# Side-chain edits to a minibinder against L-carnitine dehydrogenase

The target was a Burkholderiales protein annotated as L-carnitine dehydrogenase, possibly a single domain of it. The site spanned several strands, a neighboring helix and nearby loops.

Target sequence: MTLALPSTTLSVDPAWIDEYGHMNAAHYVGIFDRVGFQLLREVGVGLDYTEATRCGIYTMNVHVAYLREVLAGDPLALRIRLLEADDKRLLCLMELMQTRDGYVAATMEQLSLHVDLDTRRAKPFPPELAQRLARTVAEHAAQPLPQGYRRLLPLKPPR

Starting binder, a helical chain of 64 residues: DEDEFKEFMRESIDSWKKELKKAYDSGDKHGYDHAYGILWILYRNLYGNLSEEEFQEKVKKILS

Here is the predicted structure of the unmutated complex.
Amino acid sequence: MTLALPSTTLSVDPAWIDEYGHMNAAHYVGIFDRVGFQLLREVGVGLDYTEATRCGIYTMNVHVAYLREVLAGDPLALRIRLLEADDKRLLCLMELMQTRDGYVAATMEQLSLHVDLDTRRAKPFPPELAQRLARTVAEHAAQPLPQGYRRLLPLKPPR
Amino acid sequence: DEDEFKEFMRESIDSWKKELKKAYDSGDKHGYDHAYGILWILYRNLYGNLSEEEFQEKVKKILS
């Protein structure tokens, strides 16, 4: 039995549509940022975790692919997949899907670093969370990737 | 380590500031909106409760 990826639904707000009838890149990125962070709660990080521990994840880098247009009123879903984690880093793939016609409109890879918010220093995930993240990565790997997807961001930046 | 994190963030922000300016100067709306969205994420991580108005002031300095 394969568990579903964390997801939520939304629709294209007419206010997001530019003078050419398309949703511009900044709105795509804004959706990934805002809605994607809501979904992080489902994998053990996010606001509740930060309130309990004074630690959180900071976005270090992103890669966005814009695959197909969406129009005003289109039904959308955003889902998040954990691609990889180590002792202090997390790499996610977020997919914005147009659900009426069944296509992926855009993706964002997000590399994050676990940080103590009081000291502003990187630190390892607590052991229980690290184990949960590793398990989640394995569970998410059982789900199909988007057609044609090629991962671009490494978990550890090149030196 | 804090030095590694800050150095990486600075390099990422500097790279995207250049992309934003390049897109602005060339009239590349898509490239501009793309870089704008990414800088918004990175600056909010760096400055915490950065308002969009405060972010716009930083953008003005980039484009000047």

Nothing here was measured experimentally; all structures and binding outcomes were computational predictions. Each design was made from the best one so far, called the parent, and compared with it.

## 1. Asparagine 45 to leucine

With asparagine 45 changed to leucine, the binder was predicted to underperform the parent by a wide margin. In the binder's second helix, Asn45 had rested against target Tyr58 and Thr59 and hydrogen bonded to the Thr59 backbone. A leucine side chain cannot make that bond, which may have mattered, but the variant could not be placed reliably on the target.

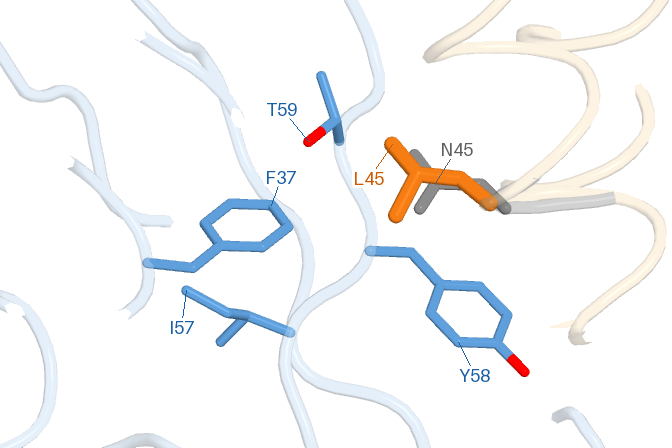
Asparagine 45 to leucine, overlaid on the parent's pose, with the old side chain gray, the new one orange, and target Phe37, Ile57, Tyr58 and Thr59 blue. These views use one predicted model apiece and draw its polar contacts as dashes; only those that persist from model to model count as bonds in the text.

## 2. Tyrosine 32 to phenylalanine

After the edit of tyrosine 32 to phenylalanine, binding was expected to stay level with the parent. Neither ring at this second-helix position kept in contact with the target, so the hydroxyl probably contributed little there. The parent was retained.

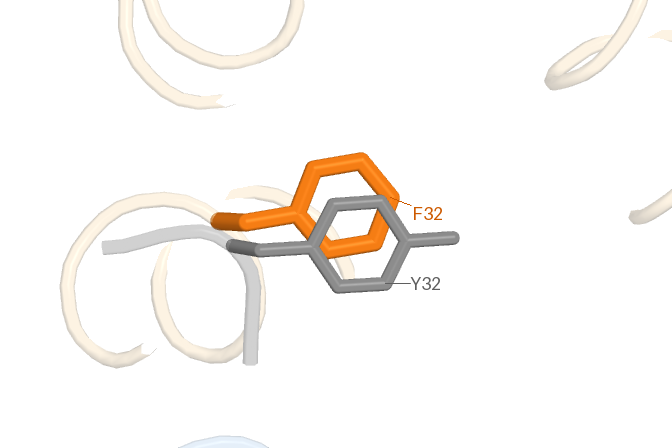
Tyrosine 32 to phenylalanine, with no target residue near enough to show.

## 3. Phenylalanine 8 to aspartate

Changing phenylalanine 8 to aspartate gave a gain in predicted affinity. The first-helix ring had lain against target Met60, Asn61 and Pro157, whereas aspartate only grazed Met60 and Pro157. Meanwhile, binder Phe5 reached target Arg120, and binder Met9 reached target Met60. Removing the ring may have let the helix settle differently, and a carboxylate plausibly suited the nearby target Arg159. This design became the parent.

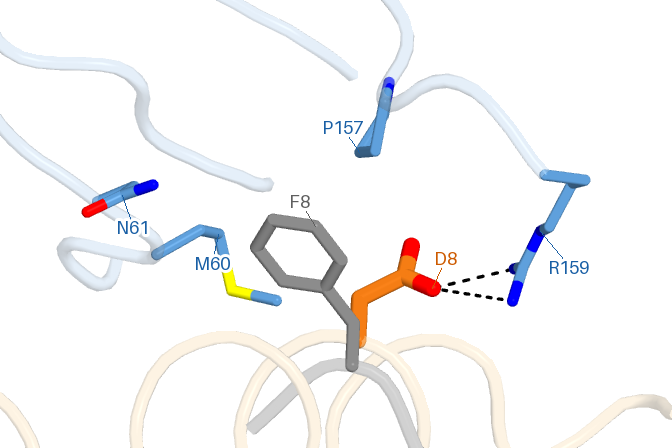
Phenylalanine 8 to aspartate, beside target Met60, Asn61, Pro157 and Arg159.

## 4. Asparagine 45 to tyrosine

Given the edit of asparagine 45 to tyrosine, the variant was expected to fall far short of the parent. Binder Asn45 had touched target Tyr58 and hydrogen bonded to the target Thr59 backbone, while its own backbone bonded to target Arg120. Tyrosine yielded no trustworthy bound structure, perhaps because its ring was too large to sit so near the strand.

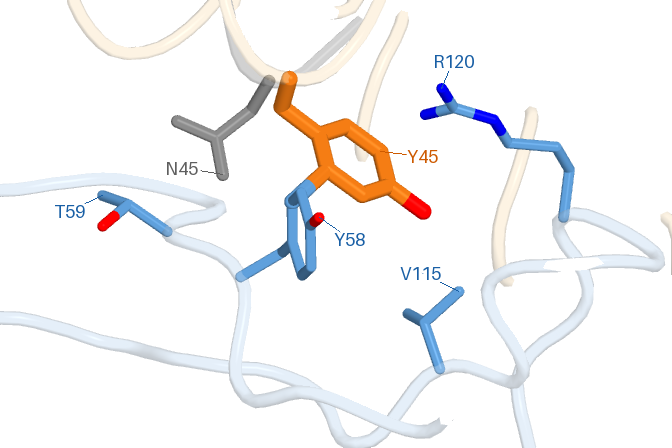
Asparagine 45 to tyrosine, with target Tyr58, Thr59, Val115 and Arg120.

## 5. Isoleucine 41 to phenylalanine

Changing isoleucine 41 to phenylalanine was estimated to diminish binding sharply. From the second helix, Ile41 had nestled among target Val29, Asp33 and Thr59. The variant had no dependable placement. Both side chains are hydrophobic, so size or shape was the likelier problem.

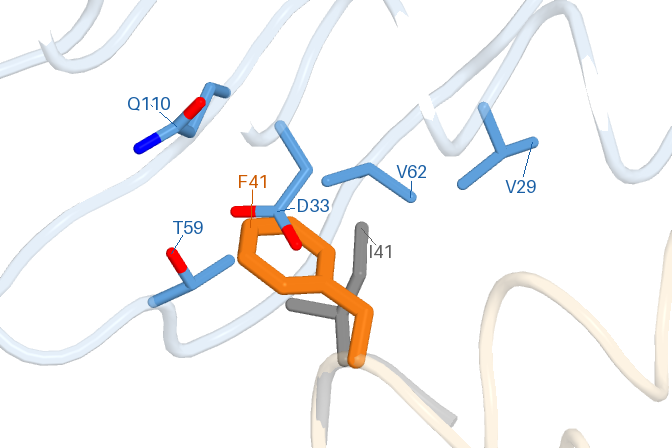
Isoleucine 41 to phenylalanine, among target Val29, Asp33, Thr59, Val62 and Gln110.

## 6. Leucine 42 to tyrosine

Following the edit of leucine 42 to tyrosine, predicted binding was essentially unaltered. Tyrosine preserved this second-helix position's contacts with target Thr59 and Met60 and added a hydrogen bond to the Met60 backbone. Binder Asp33 also reached target Ala26, and binder Asn45 gained a backbone hydrogen bond to target Tyr58.

However, binder Glu4 lost its salt bridges to target Lys88 and Arg89, and binder Phe5 left target Arg120. Gains and losses may have canceled, and the edit was not kept.

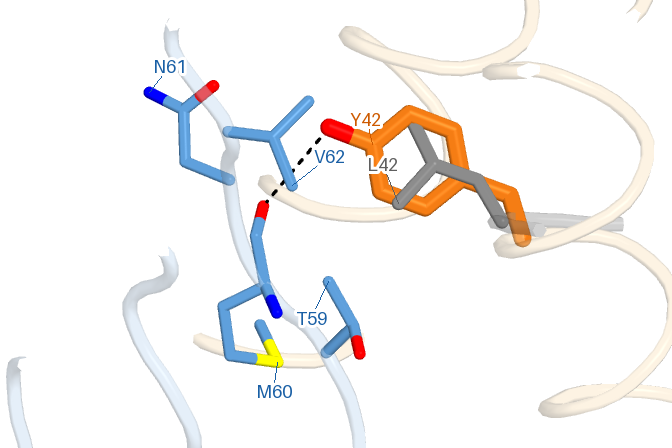
Leucine 42 to tyrosine, alongside target Thr59, Met60, Asn61 and Val62.

## 7. Lysine 6 to arginine

With lysine 6 changed to arginine, the binder was predicted to outbind the parent. Neither side chain at this first-helix position held a lasting target contact, but neighboring binder Glu7 gained a salt bridge to target Arg159. Since the edit preserved the positive charge, the benefit may have come indirectly from a shift in local geometry. Arg6 was carried forward with Asp8.

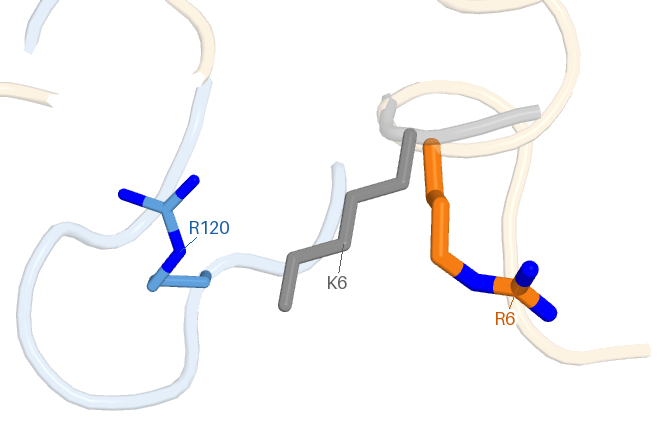
Lysine 6 to arginine, near target Arg120.

## 8. Serine 12 to glycine

Once serine 12 was changed to glycine, binding was expected to drop far below the parent's. The first-helix serine had hydrogen bonded to the backbone of target Met60 and touched target Asn61; glycine did neither. Binder Phe5 also lost target Arg120, and binder Asp8 lost a salt bridge to target Arg159, although binder Glu2 reached target Arg121. Both the missing hydroxyl and glycine's tendency to loosen helices could have contributed.

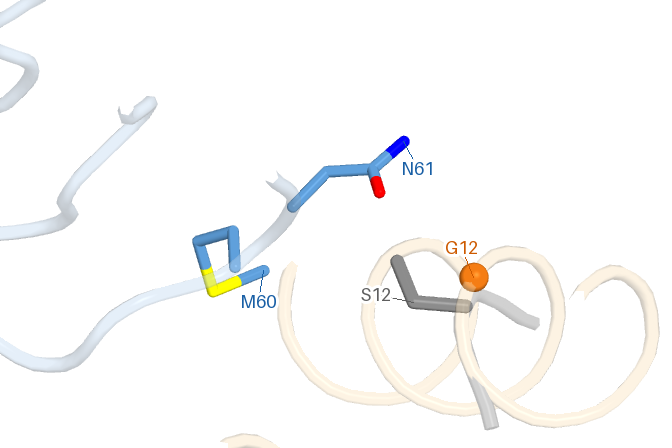
Serine 12 to glycine, facing target Met60 and Asn61.

## 9. Aspartate 33 to tyrosine

Changing the binder's aspartate 33 to tyrosine brought a loss in predicted affinity. This second-helix residue still touched target Asn24 and Ala25 and now added Ala26, while binder Glu2 met target Arg121. The salt bridge from binder Glu7 to target Arg159 disappeared, however, possibly outweighing the extra packing.

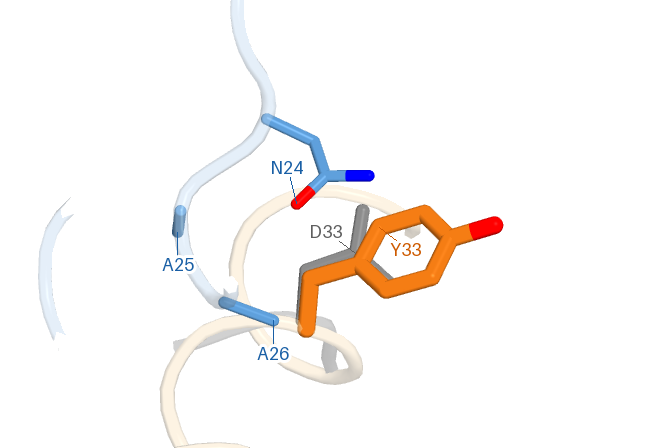
Aspartate 33 to tyrosine, next to target Asn24, Ala25 and Ala26.

## 10. Glutamate 2 to isoleucine

Given the edit of glutamate 2 to isoleucine, the variant was expected to bind much more weakly than the parent. Glutamate, in the binder's opening loop, had no persistent partner, whereas isoleucine leaned on target Arg121. The contacts did not explain the loss, though removing a negative charge near an arginine-rich surface was one possible cause.

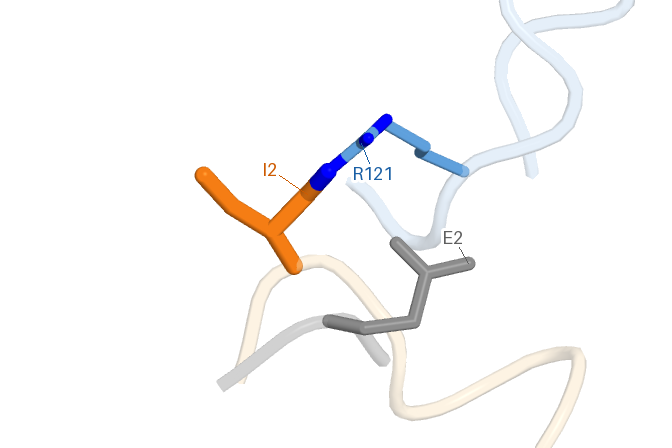
Glutamate 2 to isoleucine, beside target Arg121.

## 11. Isoleucine 38 to threonine

Changing isoleucine 38 to threonine was estimated to leave binding about the same. Isoleucine had reached target Val29 and Val62 from the second helix; threonine kept only Val62. Binder Asp33 lost target Ala25 and binder Leu42 lost target Thr59, while binder Asp8 gained a salt bridge to target Arg89. That bridge and threonine's similar branching may have compensated. Isoleucine stayed.

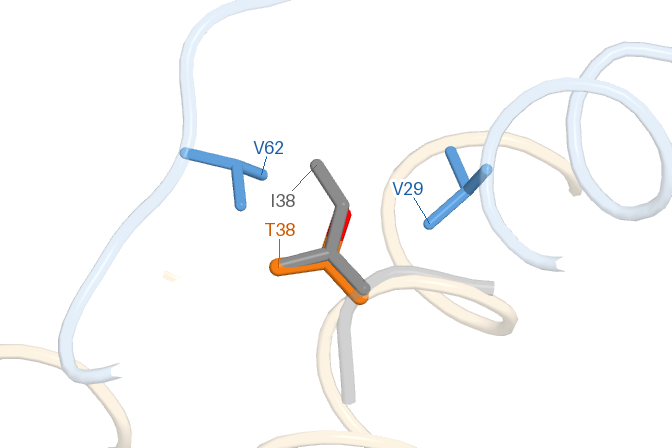
Isoleucine 38 to threonine, with target Val29 and Val62.

## 12. Lysine 29 to aspartate

Following the edit of lysine 29 to aspartate, predicted binding was greatly reduced. The second-helix lysine had only brushed target Asn24, and aspartate found no regular partner. Elsewhere, binder Asp8 lost its bridge to target Arg159. The local contacts hardly explained so large a drop, suggesting an indirect effect of reversing the charge.

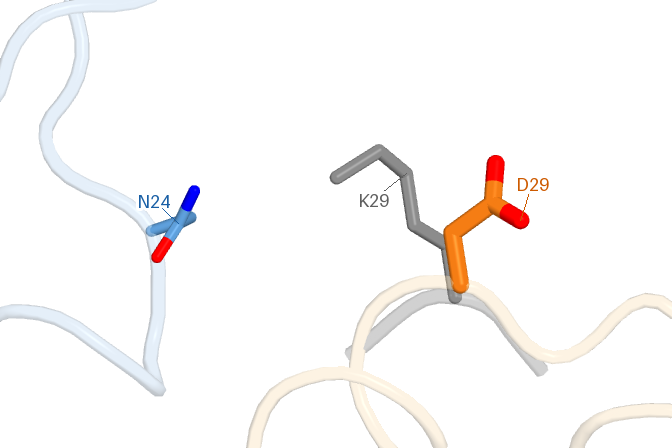
Lysine 29 to aspartate, near target Asn24.

## 13. Phenylalanine 5 to methionine

With phenylalanine 5 changed to methionine, the binder was predicted to trail the parent badly. The first-helix ring had fitted against target Tyr58, Met60, Leu113, Val115 and Arg120, but methionine retained only Met60 and Leu113. Salt bridges from binder Glu4 to target Lys88 and binder Glu7 to target Arg159 also vanished. Binder Asp1 paired with target Lys88 and binder Glu2 touched target Arg121, apparently without making up for the broad, rigid ring.

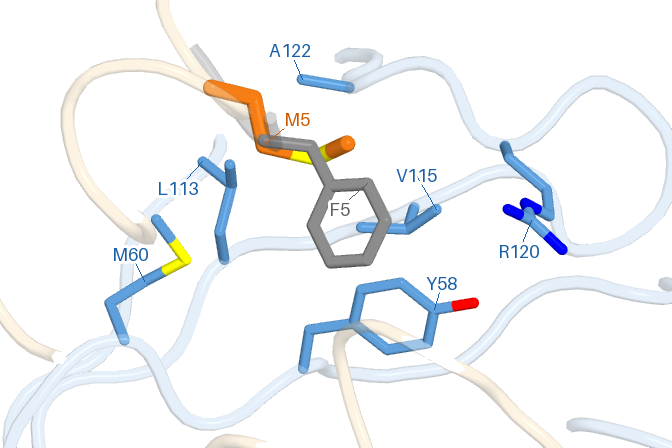
Phenylalanine 5 to methionine, among target Tyr58, Met60, Leu113, Val115, Arg120 and Ala122.

## 14. Asparagine 45 to leucine

When asparagine 45 was changed to leucine in the parent carrying Asp8 and Arg6, binding was expected to decrease steeply. Again, no reliable bound arrangement emerged. In this parent, Asn45 had only rested on target Tyr58, so a lost hydrogen bond could not be the whole explanation. Taken together, the leucine and tyrosine variants suggested a preference for a compact polar side chain.

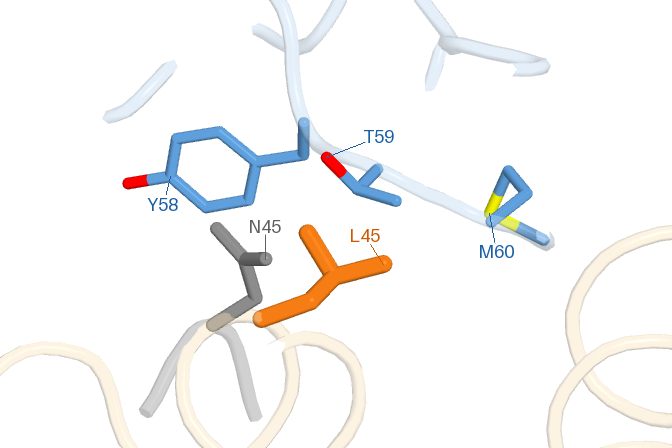
Asparagine 45 to leucine, alongside target Tyr58, Thr59 and Met60.

## 15. Lysine 29 to arginine

Changing lysine 29 to arginine produced no appreciable change in predicted affinity. A glancing contact with target Asn24 gave way to one with target Tyr20, and binder Arg6 gained a hydrogen bond to the backbone of target Arg120. Set beside the aspartate variant, this suggested that charge mattered more here than any particular contact. Lysine was retained.

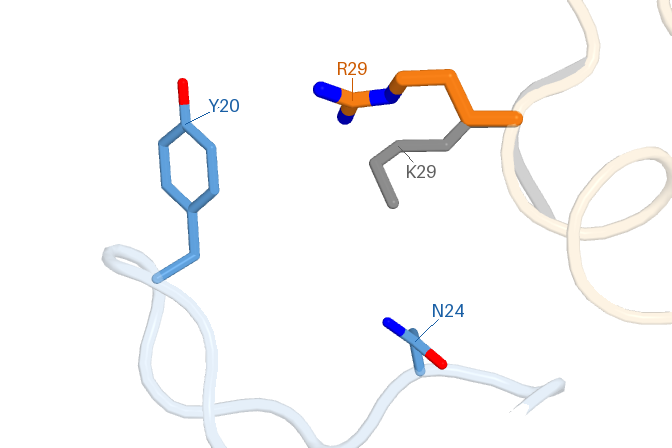
Lysine 29 to arginine, with target Tyr20 and Asn24.

## 16. Histidine 34 to asparagine

Given the edit of histidine 34 to asparagine, the variant was expected to surpass the parent by a large margin. The second-helix histidine had touched target Val64 and Tyr66 and hydrogen bonded to Tyr66. Asparagine kept the packing and bond to Tyr66 while giving up Val64. The smaller amide may have made that bond with less strain, though the contacts alone did not explain the size of the gain. This design became the parent.

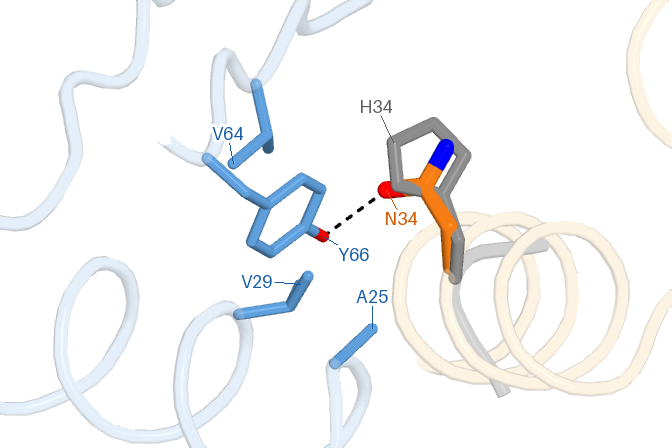
Histidine 34 to asparagine, facing target Ala25, Val29, Val64 and Tyr66.

## 17. Glutamate 4 to methionine

Following the edit of glutamate 4 to methionine, predicted binding was reduced. The first-helix glutamate had formed salt bridges with target Lys88 and Arg89 and touched target Ala122. Uncharged methionine lay against target Arg159 instead, probably a poor exchange for those ion pairs. Glutamate stayed.

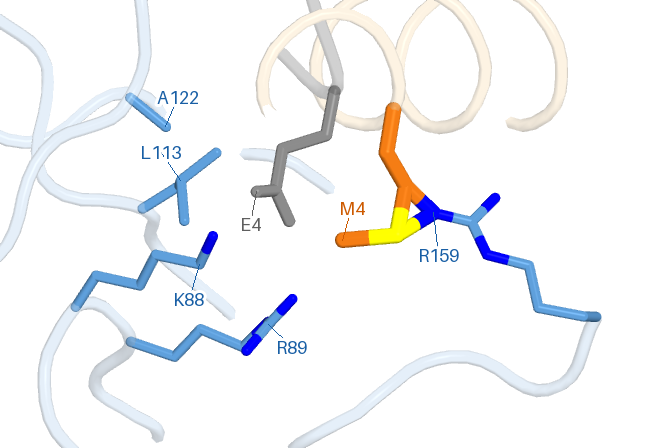
Glutamate 4 to methionine, with target Lys88, Arg89, Leu113, Ala122 and Arg159.

## The best design and what the target favored

Design 16 ranked best, with predicted binding far better than the start. It combined phenylalanine 8 to aspartate, lysine 6 to arginine and histidine 34 to asparagine.

Final sequence: DEDEFREDMRESIDSWKKELKKAYDSGDKHGYDNAYGILWILYRNLYGNLSEEEFQEKVKKILS

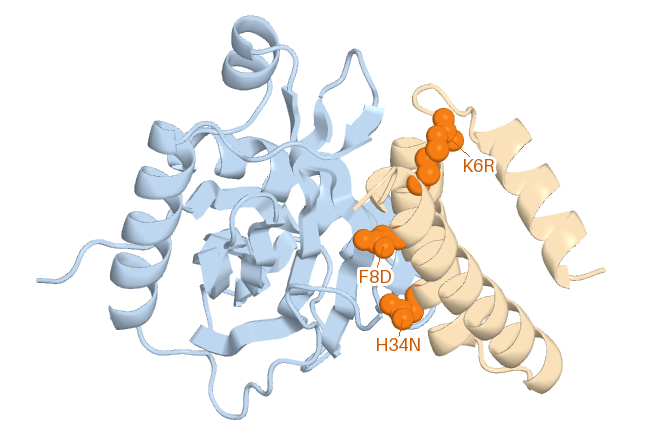
The final complex, with the target pale blue, the binder pale orange, and side chains differing from the start shown as orange spheres.

On the binder's first helix, the predictions favored an aromatic ring at position 5 against target Tyr58, Met60, Leu113 and Val115, with acidic residues around it. Binder Glu4 paired with target Lys88 and Arg89, and binder Glu7 and Asp8 with target Arg159. Position 12 suited a small hydroxyl-bearing side chain that could bond to the target Met60 backbone.

On the second helix, they favored compact amides at position 34, beside target Tyr66, and position 45, beside target Tyr58 and Thr59. Between them, position 41 preferred branched, aliphatic isoleucine, while binder Arg44, never edited, paired with target Asp33. Positions 32, 38 and 42 tolerated the replacements tried.

The predictions argued against a ring at binder position 8, 33 or 41, leucine or tyrosine at 45, glycine at 12, a flexible replacement for Phe5, and hydrophobic replacements for Glu2 or Glu4. Even with little direct contact, they favored arginine at binder position 6 and a positive rather than negative charge at 29.